The target is the addiction module toxin RelE from Eggerthellaceae, or possibly one domain of it.

Target sequence: MYYYVLSDESGTRSFLDDWLNDPRSKEKARRLIATVVKITTNGLKWATETKRVRRISPDLYEIKNFSGAARVMAHIRVTEAIVMLRPFQGHSGTGSIPTATIASAVRQQRLVVELLEEDD

Starting antibody Fv, numbered sequentially along each chain: VH: EVQLVQSGAEVKKPGASVKVSCKASGYTFTHRNIHWVRQAPGQGLEWIGGIYPRSGHGYYRRKFQGRVTMTADTSTSTVYMELSSLRSEDTAVYYCARDRGRKFFYGRALYYWGQGTLVTVSS VL: DVQVTQSPSSLSASVGDRVTITCRSSQSFDELYLLYSLSWYLHKPGKAPQLLIYDVSNRASGVPDRFSGSGSGTDFTLTISSLQPEDFATYYCLQSYSSLYTFGQGTKVEIK

This is the structural model for those sequences.
């Protein structure tokens, strides 16, 4: 299973580029990547049981518990890929995801599905 | 099959502008970035900039900032590069190229290339 | 701006030779920087450039296995294990990071 991050409106950068290039968020980025690698290795059932992911809707997940209140919306389809969509800031423990964050993630997920279907 | 077809050769005088077109086919136009690369006689390849057709967002090497504009027409699947205030040093073959990336963080190599457009700037 | 330096600028070789071309970036990347890529291109006069290697070490579709790429940090290498007549060309590396793309100066591989 591969992992990716969806680019921003420039088509050449993502939130992960921004995190990696800022000393204040670089460690958060590294922890996210380490968590995603563990999910690709140990599987989605393990990730759910260890509270690293929460399912929001079909193929749409929240990645959490990698660094404080930071959260990442992701498209996850076990036989294909993990695609990180967008970050957001959560509350301590389990909190509701802002409606705008979910709406944006769903729009991004539609694009990701088209991109994964559109192969060379 | 993916194809990028560029407009024909141009001859311009110093101080003029040139607009080169790149028509894409064989994929969903709004899903991939188009880049422009040039080669002056006796010189290496030089990246000029790129555009994300979905948003129309252009991004350019600092050297060209203020002289280059890239636009996309989604109805014709065509990207345009306009270079203004031309000088003799702008004489080159200009290529458009599509990256491989699915707008993901990796795979940003230039996989498909247009045939090239010779732009000659002379007095 | 990131500087990218290729060496050598040119070389002469015979069919069957092993050829090594080096590309050095002024900025170090480690494997945690998943947002950079380095690619290698072959360019012949009158033709469009051709992608050989993407993401440091992956051969593009249809590229012969005599072409290989390696490297990390600031130093990257294209190797041609046994040079063929069709391999006499100019070779370029391309570094991309964020929205910036920078070609190396090129390496001309000529027949001895």
């Amino acid at each position: 299973m591969y992992y990716y991050v969806l680019s921003d409106e420039s088509g050449t950068r993502s939130f992960l580029d921004d995190w990696l290039n800022d000393p204040r968020s670089k460690e958060k980025a590294r922890r996210l990547i380490a968590t995603v690698v563990k999910i690709t290795t140990n599987g989605l059932k393990w990730a759910t049981e260890t509270k690293r992911v929460r399912r929001i809707s079909p193929d749409l997940y929240e990645i959490k518990n990698f660094s404080g209140a930071a959260r990442v919306m992701a498209h996850i389809r076990v036989t294909e890929a993990i695609v990180m969509l967008r970050p957001f800031q959560g509350h301590s423990g389990t909190g509701s995801i802002p409606t705008a964050t979910i709406a944006s993630a769903v729009r991004q997920q539609r694009l990701v599905v088209e991109l994964l279907e559109e192969d060379d | 099959e993916v194809q990028l077809v560029q407009s024909g050769a141009e001859v311009k005088k110093p101080g003029a502008s040139v607009k080169v077109s790149c028509k894409a086919s064989g994929y969903t136009f709004t899903h991939r970035n188009i880049h422009w690369v040039r080669q002056a006689p006796g010189q290496g390849l030089e990246w000029i900039g790129g555009i994300y057709p979905r948003s129309g967002h252009g991004y350019y090497r600092r050297k060209f900032q203020g002289r280059v504009t890239m636009t996309a027409d989604t109805s014709t699947s065509t990207v345009y590069m306009e270079l203004s205030s031309l000088r003799s040093e702008d004489t080159a073959v200009y290529y458009c190229a599509r990256d491989r990336g699915r707008k993901f963080f990796y795979g940003r190599a230039l996989y498909y290339w247009g045939q090239g457009t010779l732009v000659t700037v002379s007095s | 701006d990131v500087q990218v330096t290729q060496s050598p600028s040119s070389l002469s070789a015979s069919v069957g030779d092993r050829v090594t071309i080096t590309c050095r970036s002024s900025q170090s990347f480690d494997e945690l920087y998943l947002l950079y890529s380095l690619s290698w291109y072959l360019h012949k006069p009158g033709k469009a450039p051709q992608l050989l290697i993407y993401d440091v070490s992956n051969r593009a579709s249809g590229v012969p296995d005599r072409f290989s790429g390696s490297g990390s940090g600031t130093d990257f290498t294209l190797t041609i294990s046994s040079l063929q007549p069709e391999d006499f060309a100019t070779y370029y590396c391309l570094q991309s990071y964020s929205s910036l793309y920078t070609f190396g100066q090129g390496t001309k591989v000529e027949i001895k």

All structures here are computer models, and the binding outcomes drawn from them are predicted rather than measured.

## Heavy-chain F105W

Heavy-chain F105, in CDR-H3, rests on the target's strand residues Y4 and V5. What does the larger ring of F105W do?

Prediction: The replacement is expected to be tolerated, with no clear gain, so the starting design stays. Tryptophan keeps target V5 but trades Y4 for S14 and D17, apparently an even exchange.

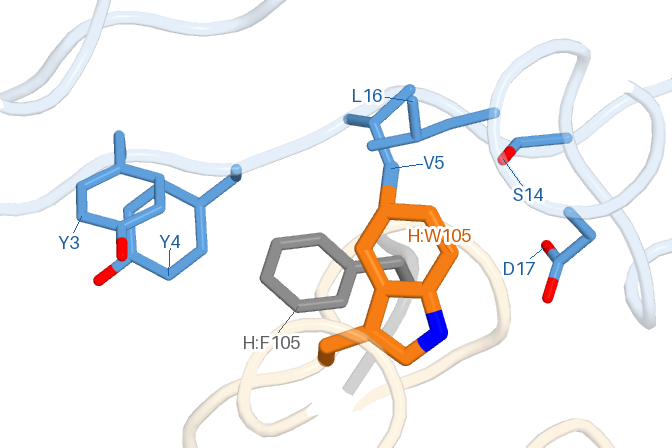
Heavy-chain F105W near target Y4, V5, S14 and D17, with the old side chain gray, the new one orange and target residues blue. Here and below, any dashes link polar atoms that lie close in one sampled model; some don't hold up in repeat predictions, and the text doesn't count them.

## Heavy-chain H57T/K103F

Heavy-chain H57 touches target S10. Heavy-chain K103 lies against target L111 and L115, while its backbone hydrogen-bonds to S7. How does H57T/K103F fare?

Prediction: Predicted affinity increases, and this mutant becomes the best design so far. T57 still touches target S10, while F103 gives up the S7 bonds and settles among target Y4, L6, V83, V112, L115 and L116. This hydrophobic patch between strands and helix probably suits a ring better than a charged lysine, though neither replacement is tested alone.

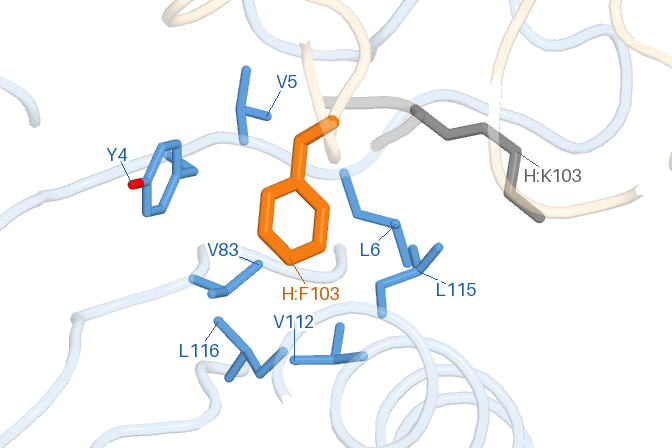
Heavy-chain K103F with target Y4, L6, V83, V112, L115 and L116.

## Heavy-chain R32Y

Heavy-chain R32, in CDR-H1, forms a salt bridge with E118 in the target's acidic tail. What follows from R32Y?

Prediction: The mutant is expected to be a far weaker binder, so R32 stays. It cannot be placed reliably on the target, but losing a positive charge beside the tail is a plausible cause.

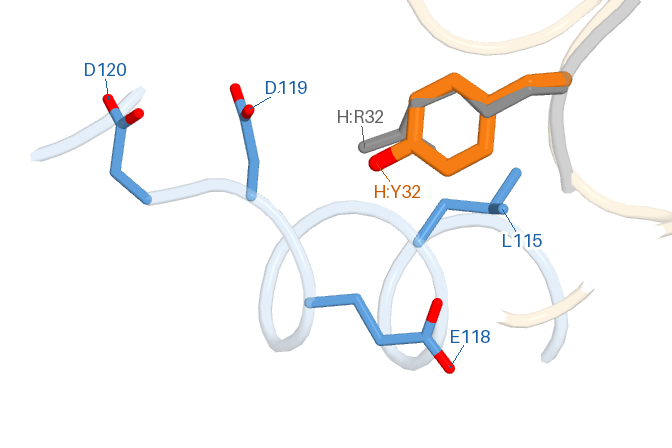
Heavy-chain R32Y with target L115, E118, D119 and D120.

## Heavy-chain Y111H/light-chain L34E

Heavy-chain Y111 has no consistent target contact, while light-chain L34 sits against target Y3, L16 and I33. What is the effect of Y111H/L34E?

Prediction: The pair is predicted to impair binding and is dropped. The model is too uncertain to show new contacts. Putting glutamate against a hydrophobic surface is probably costly, but the heavy-chain replacement may also contribute.

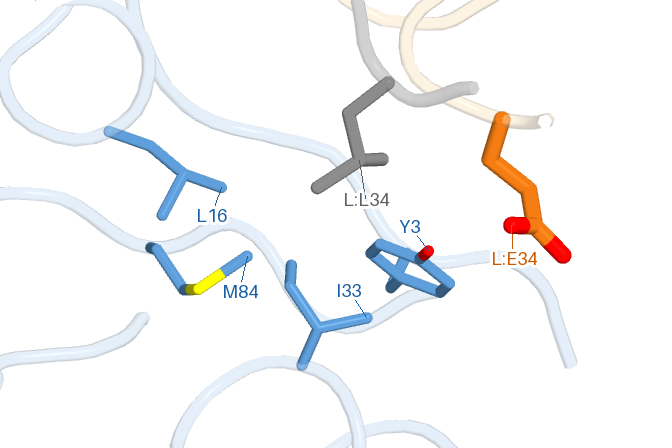
Light-chain L34E with target Y3, L16, I33 and M84.

## Heavy-chain N33H

Heavy-chain N33 only grazes G11, in a target loop. Does N33H change anything?

Prediction: It is predicted to strengthen binding and joins the best design so far. Histidine makes fuller contact with target G11, although light-chain L35 loses contact with target D17. Glycine leaves the backbone accessible, and a flat ring may cover it better than asparagine does.

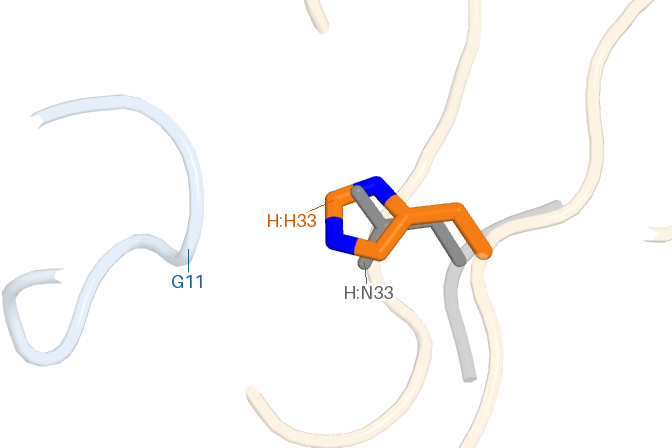
Heavy-chain N33H beside target G11.

## Heavy-chain S55R

Heavy-chain S55, in CDR-H2, touches target S10 and hydrogen-bonds to its backbone. What happens with S55R?

Prediction: Predicted affinity decreases sharply, and serine is retained. Arginine forms a salt bridge with target E9, but the S10 bond disappears and heavy-chain F103 loses target Y4, V83 and L116. The longer side chain seems to disturb packing well beyond its own position.

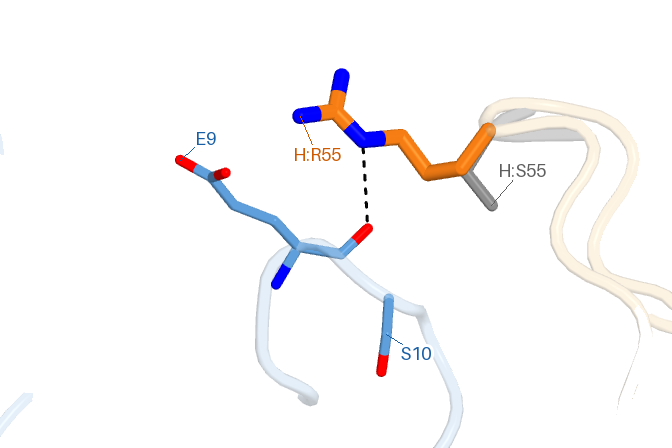
Heavy-chain S55R with target E9 and S10.

## Heavy-chain Y52N

Heavy-chain Y52 lies against target G11. How does the smaller, polar side chain of Y52N compare?

Prediction: The replacement is predicted to be highly damaging and is not kept. Asparagine hydrogen-bonds to the target backbone at E9 and S10, but the binder shifts, and heavy-chain R54 loses its contact with target L111 and its salt bridge to E114. The tyrosine ring may help set the binder's orientation.

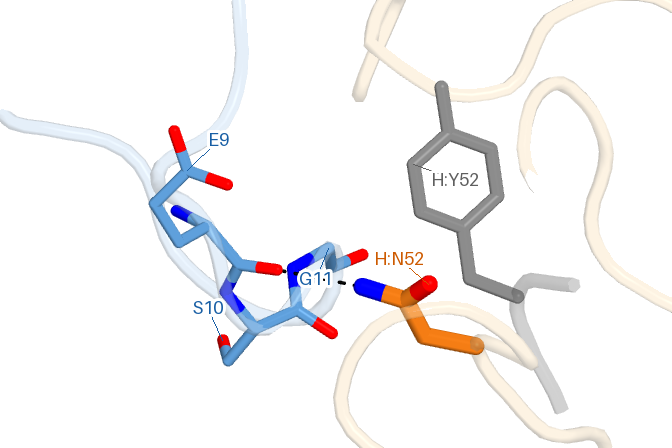
Heavy-chain Y52N with target E9, S10 and G11.

## Heavy-chain Y27G

Heavy-chain Y27 makes only glancing contact with target E118. What if Y27G removes the side chain?

Prediction: This is expected to weaken binding, so Y27 stays. The binder shifts: heavy-chain R32 gains a salt bridge to target D119, while heavy-chain H31 loses its hydrogen bond to target E118 and its packing against E114 and E118. Tyrosine may support the shape of CDR-H1.

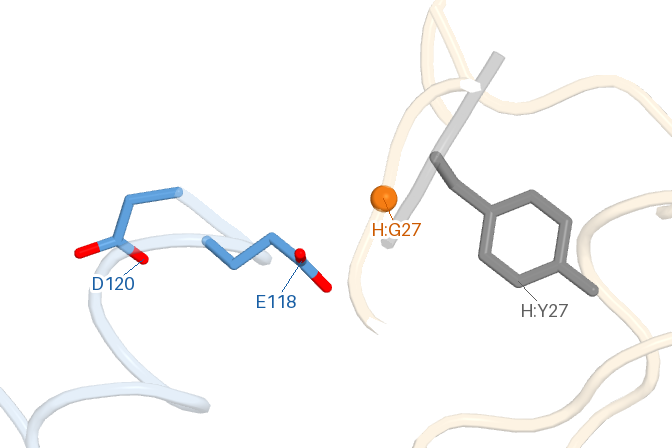
Heavy-chain Y27G with target E118 and D120.

## Heavy-chain Y27L

At the same heavy-chain position, on the fringe of target E118, how does the hydrophobic replacement Y27L behave?

Prediction: It is predicted to impair binding and is set aside. The L27 backbone hydrogen-bonds to target E118, and heavy-chain T28 gains contacts, but heavy-chain H31 again loses some. Both replacements suggest that the aromatic ring helps position its neighbors.

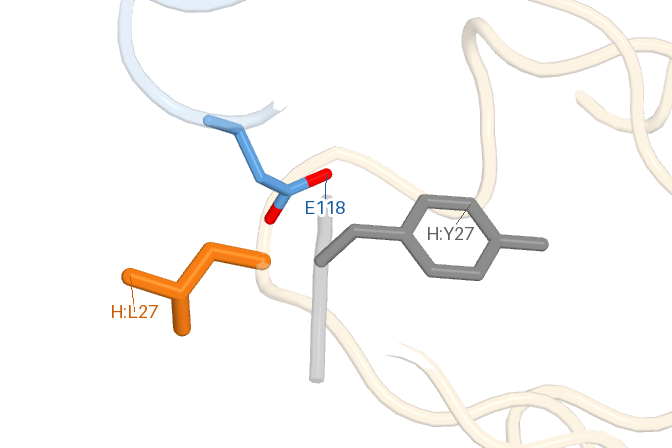
Heavy-chain Y27L near target E118, with the old binder overlaid on the new pose.

## Heavy-chain H31R/R32K

Heavy-chain H31 hydrogen-bonds to target E114 and E118 and touches L115. Heavy-chain R32 now forms salt bridges with target E118 and D120. What does H31R/R32K do here?

Prediction: The mutant is expected to be a weaker binder, and neither replacement is kept. R31 forms salt bridges with target E114 and E118 but leaves L115, while K32 merely brushes E118. Placement of charge may matter more than the total, though the two effects cannot be separated.

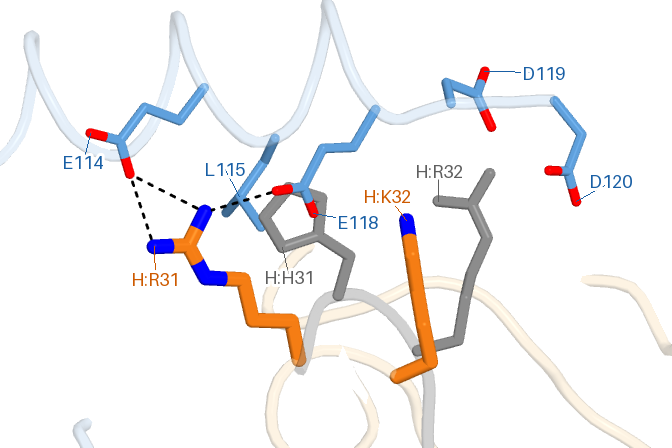
Heavy-chain H31R/R32K with target E114, L115, E118 and D120.

## Heavy-chain R32G

Heavy-chain R32 pairs with target E118 and D120. How does R32G affect the design?

Prediction: Predicted affinity decreases, so arginine remains. Glycine makes no lasting target contact, and heavy-chain F103 loses target Y4. Together with the tyrosine and lysine mutants, this suggests that the acidic tail favors arginine's charge and reach.

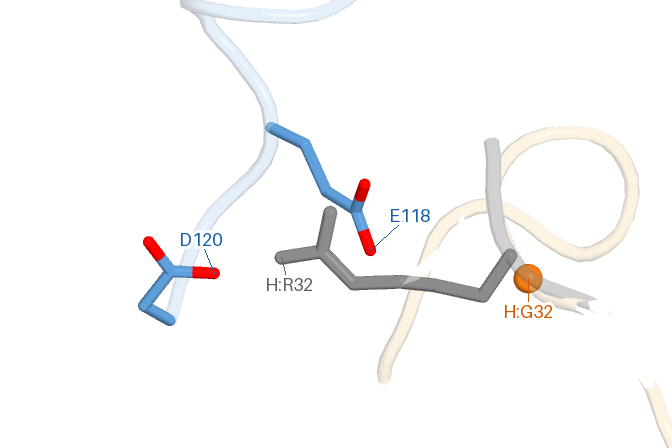
Heavy-chain R32G with target E118 and D120.

## Heavy-chain T57H/light-chain L32Y

Heavy-chain T57 touches target S10, and light-chain L32 has no stable contact. What comes of T57H/L32Y, which restores the original histidine?

Prediction: Predicted affinity is about the same, and the best design so far stands. H57 touches target S10 and T12, and light-chain Y32 reaches target V37, but heavy-chain R54 loses its salt bridge to target E114. The gains and losses may cancel.

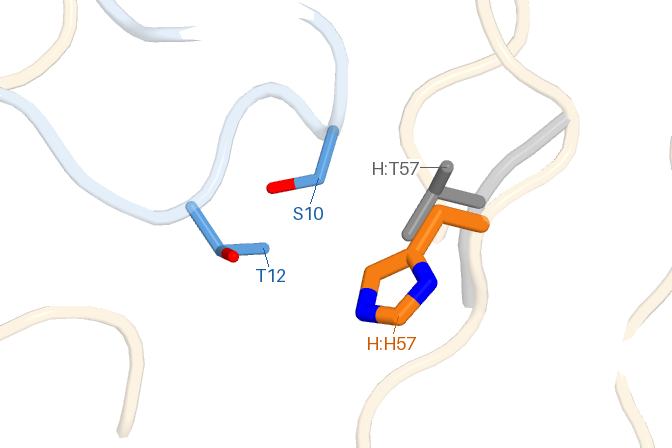
Heavy-chain T57H with target S10 and T12.

## Light-chain L32V

Light-chain L32, in CDR-L1, has no regular partner on the target. What does shortening it with L32V do?

Prediction: The replacement is predicted to improve binding and is carried forward. Valine only skims target L20 and I33, while heavy-chain T28 and R54 lose polar contacts with the target. These contacts do not explain the gain.

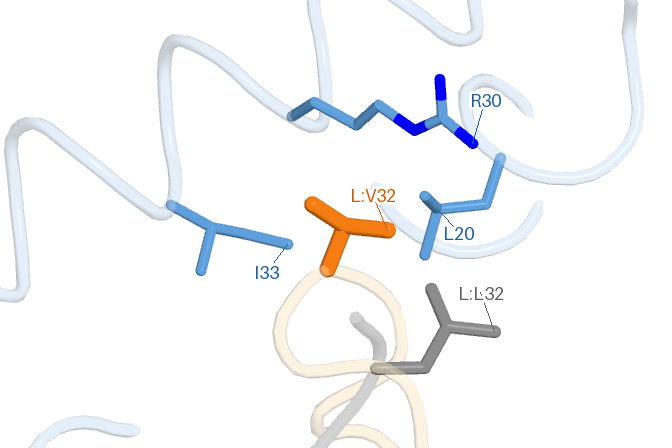
Light-chain L32V with target L20, R30 and I33.

## Light-chain L35Y

Light-chain L35 rests on D17 and L20 in a target helix. How does L35Y compare?

Prediction: It is predicted to weaken binding, so leucine stays. Tyrosine touches the same residues, leaving no clear explanation, although its bulkier ring may fit the helix less well.

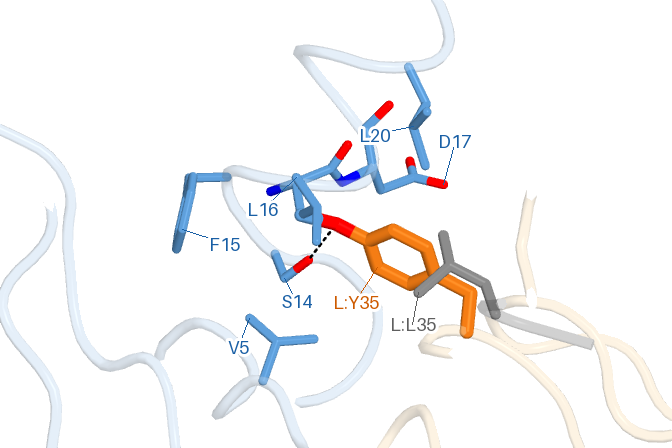
Light-chain L35Y with target L16, D17 and L20.

## Heavy-chain Y59N/Y111F

Heavy-chain Y59 leans on target T12, and heavy-chain Y111 now just reaches target D120. What is the result of Y59N/Y111F?

Prediction: The mutant is expected to be a much weaker binder and is discarded. N59 hardly meets target T12, F111 has no consistent contact, and heavy-chain R100 loses its salt bridge to target D120. The missing ring at 59, the missing hydroxyl at 111, or both could be responsible.

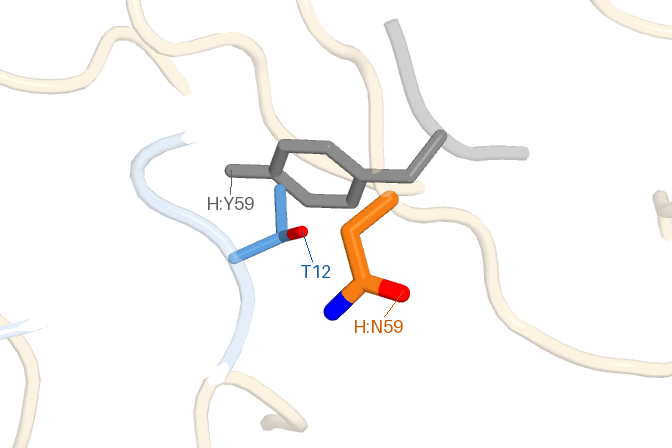
Heavy-chain Y59N beside target T12.

## What this target wants

The best design overall combines heavy-chain N33H/H57T/K103F with light-chain L32V. It is predicted to bind far more strongly than the starting design, with moderate confidence in the modeled interface.

Final sequence: VH: EVQLVQSGAEVKKPGASVKVSCKASGYTFTHRHIHWVRQAPGQGLEWIGGIYPRSGTGYYRRKFQGRVTMTADTSTSTVYMELSSLRSEDTAVYYCARDRGRFFFYGRALYYWGQGTLVTVSS VL: DVQVTQSPSSLSASVGDRVTITCRSSQSFDEVYLLYSLSWYLHKPGKAPQLLIYDVSNRASGVPDRFSGSGSGTDFTLTISSLQPEDFATYYCLQSYSSLYTFGQGTKVEIK

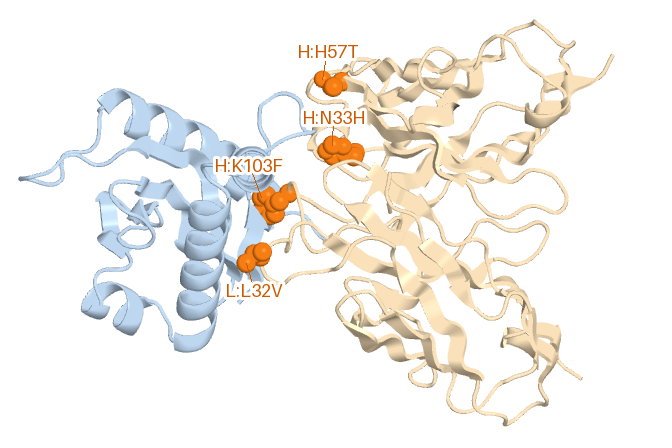
The final complex, with the target pale blue, the binder pale orange and the side chains that differ from the start as orange spheres.

The predictions favor hydrophobic side chains over the target's strands and adjoining helices. Heavy-chain F103 covers the patch around target Y4, L6, V83 and L115, and nearby heavy-chain position 105 accepts phenylalanine or tryptophan. Near target L20 and I33, the favored residues are aliphatic: light-chain V32, L34 and L35.

Along the target's S10 to T12 loop, the models favor rings at heavy-chain 33, 52 and probably 59, with a small hydrogen-bonding serine at 55. The target's acidic E114, E118 and D120 are met by heavy-chain H31, R32, R100 and R102, with heavy-chain Y27 apparently supporting CDR-H1.

The predictions argue against replacing heavy-chain R32, shrinking heavy-chain Y27 or Y52, adding bulk at heavy-chain 55 or light-chain 35, and probably placing an acidic residue at light-chain 34. Here, a new salt bridge or hydrogen bond tends not to raise predicted affinity when it comes at the cost of existing packing.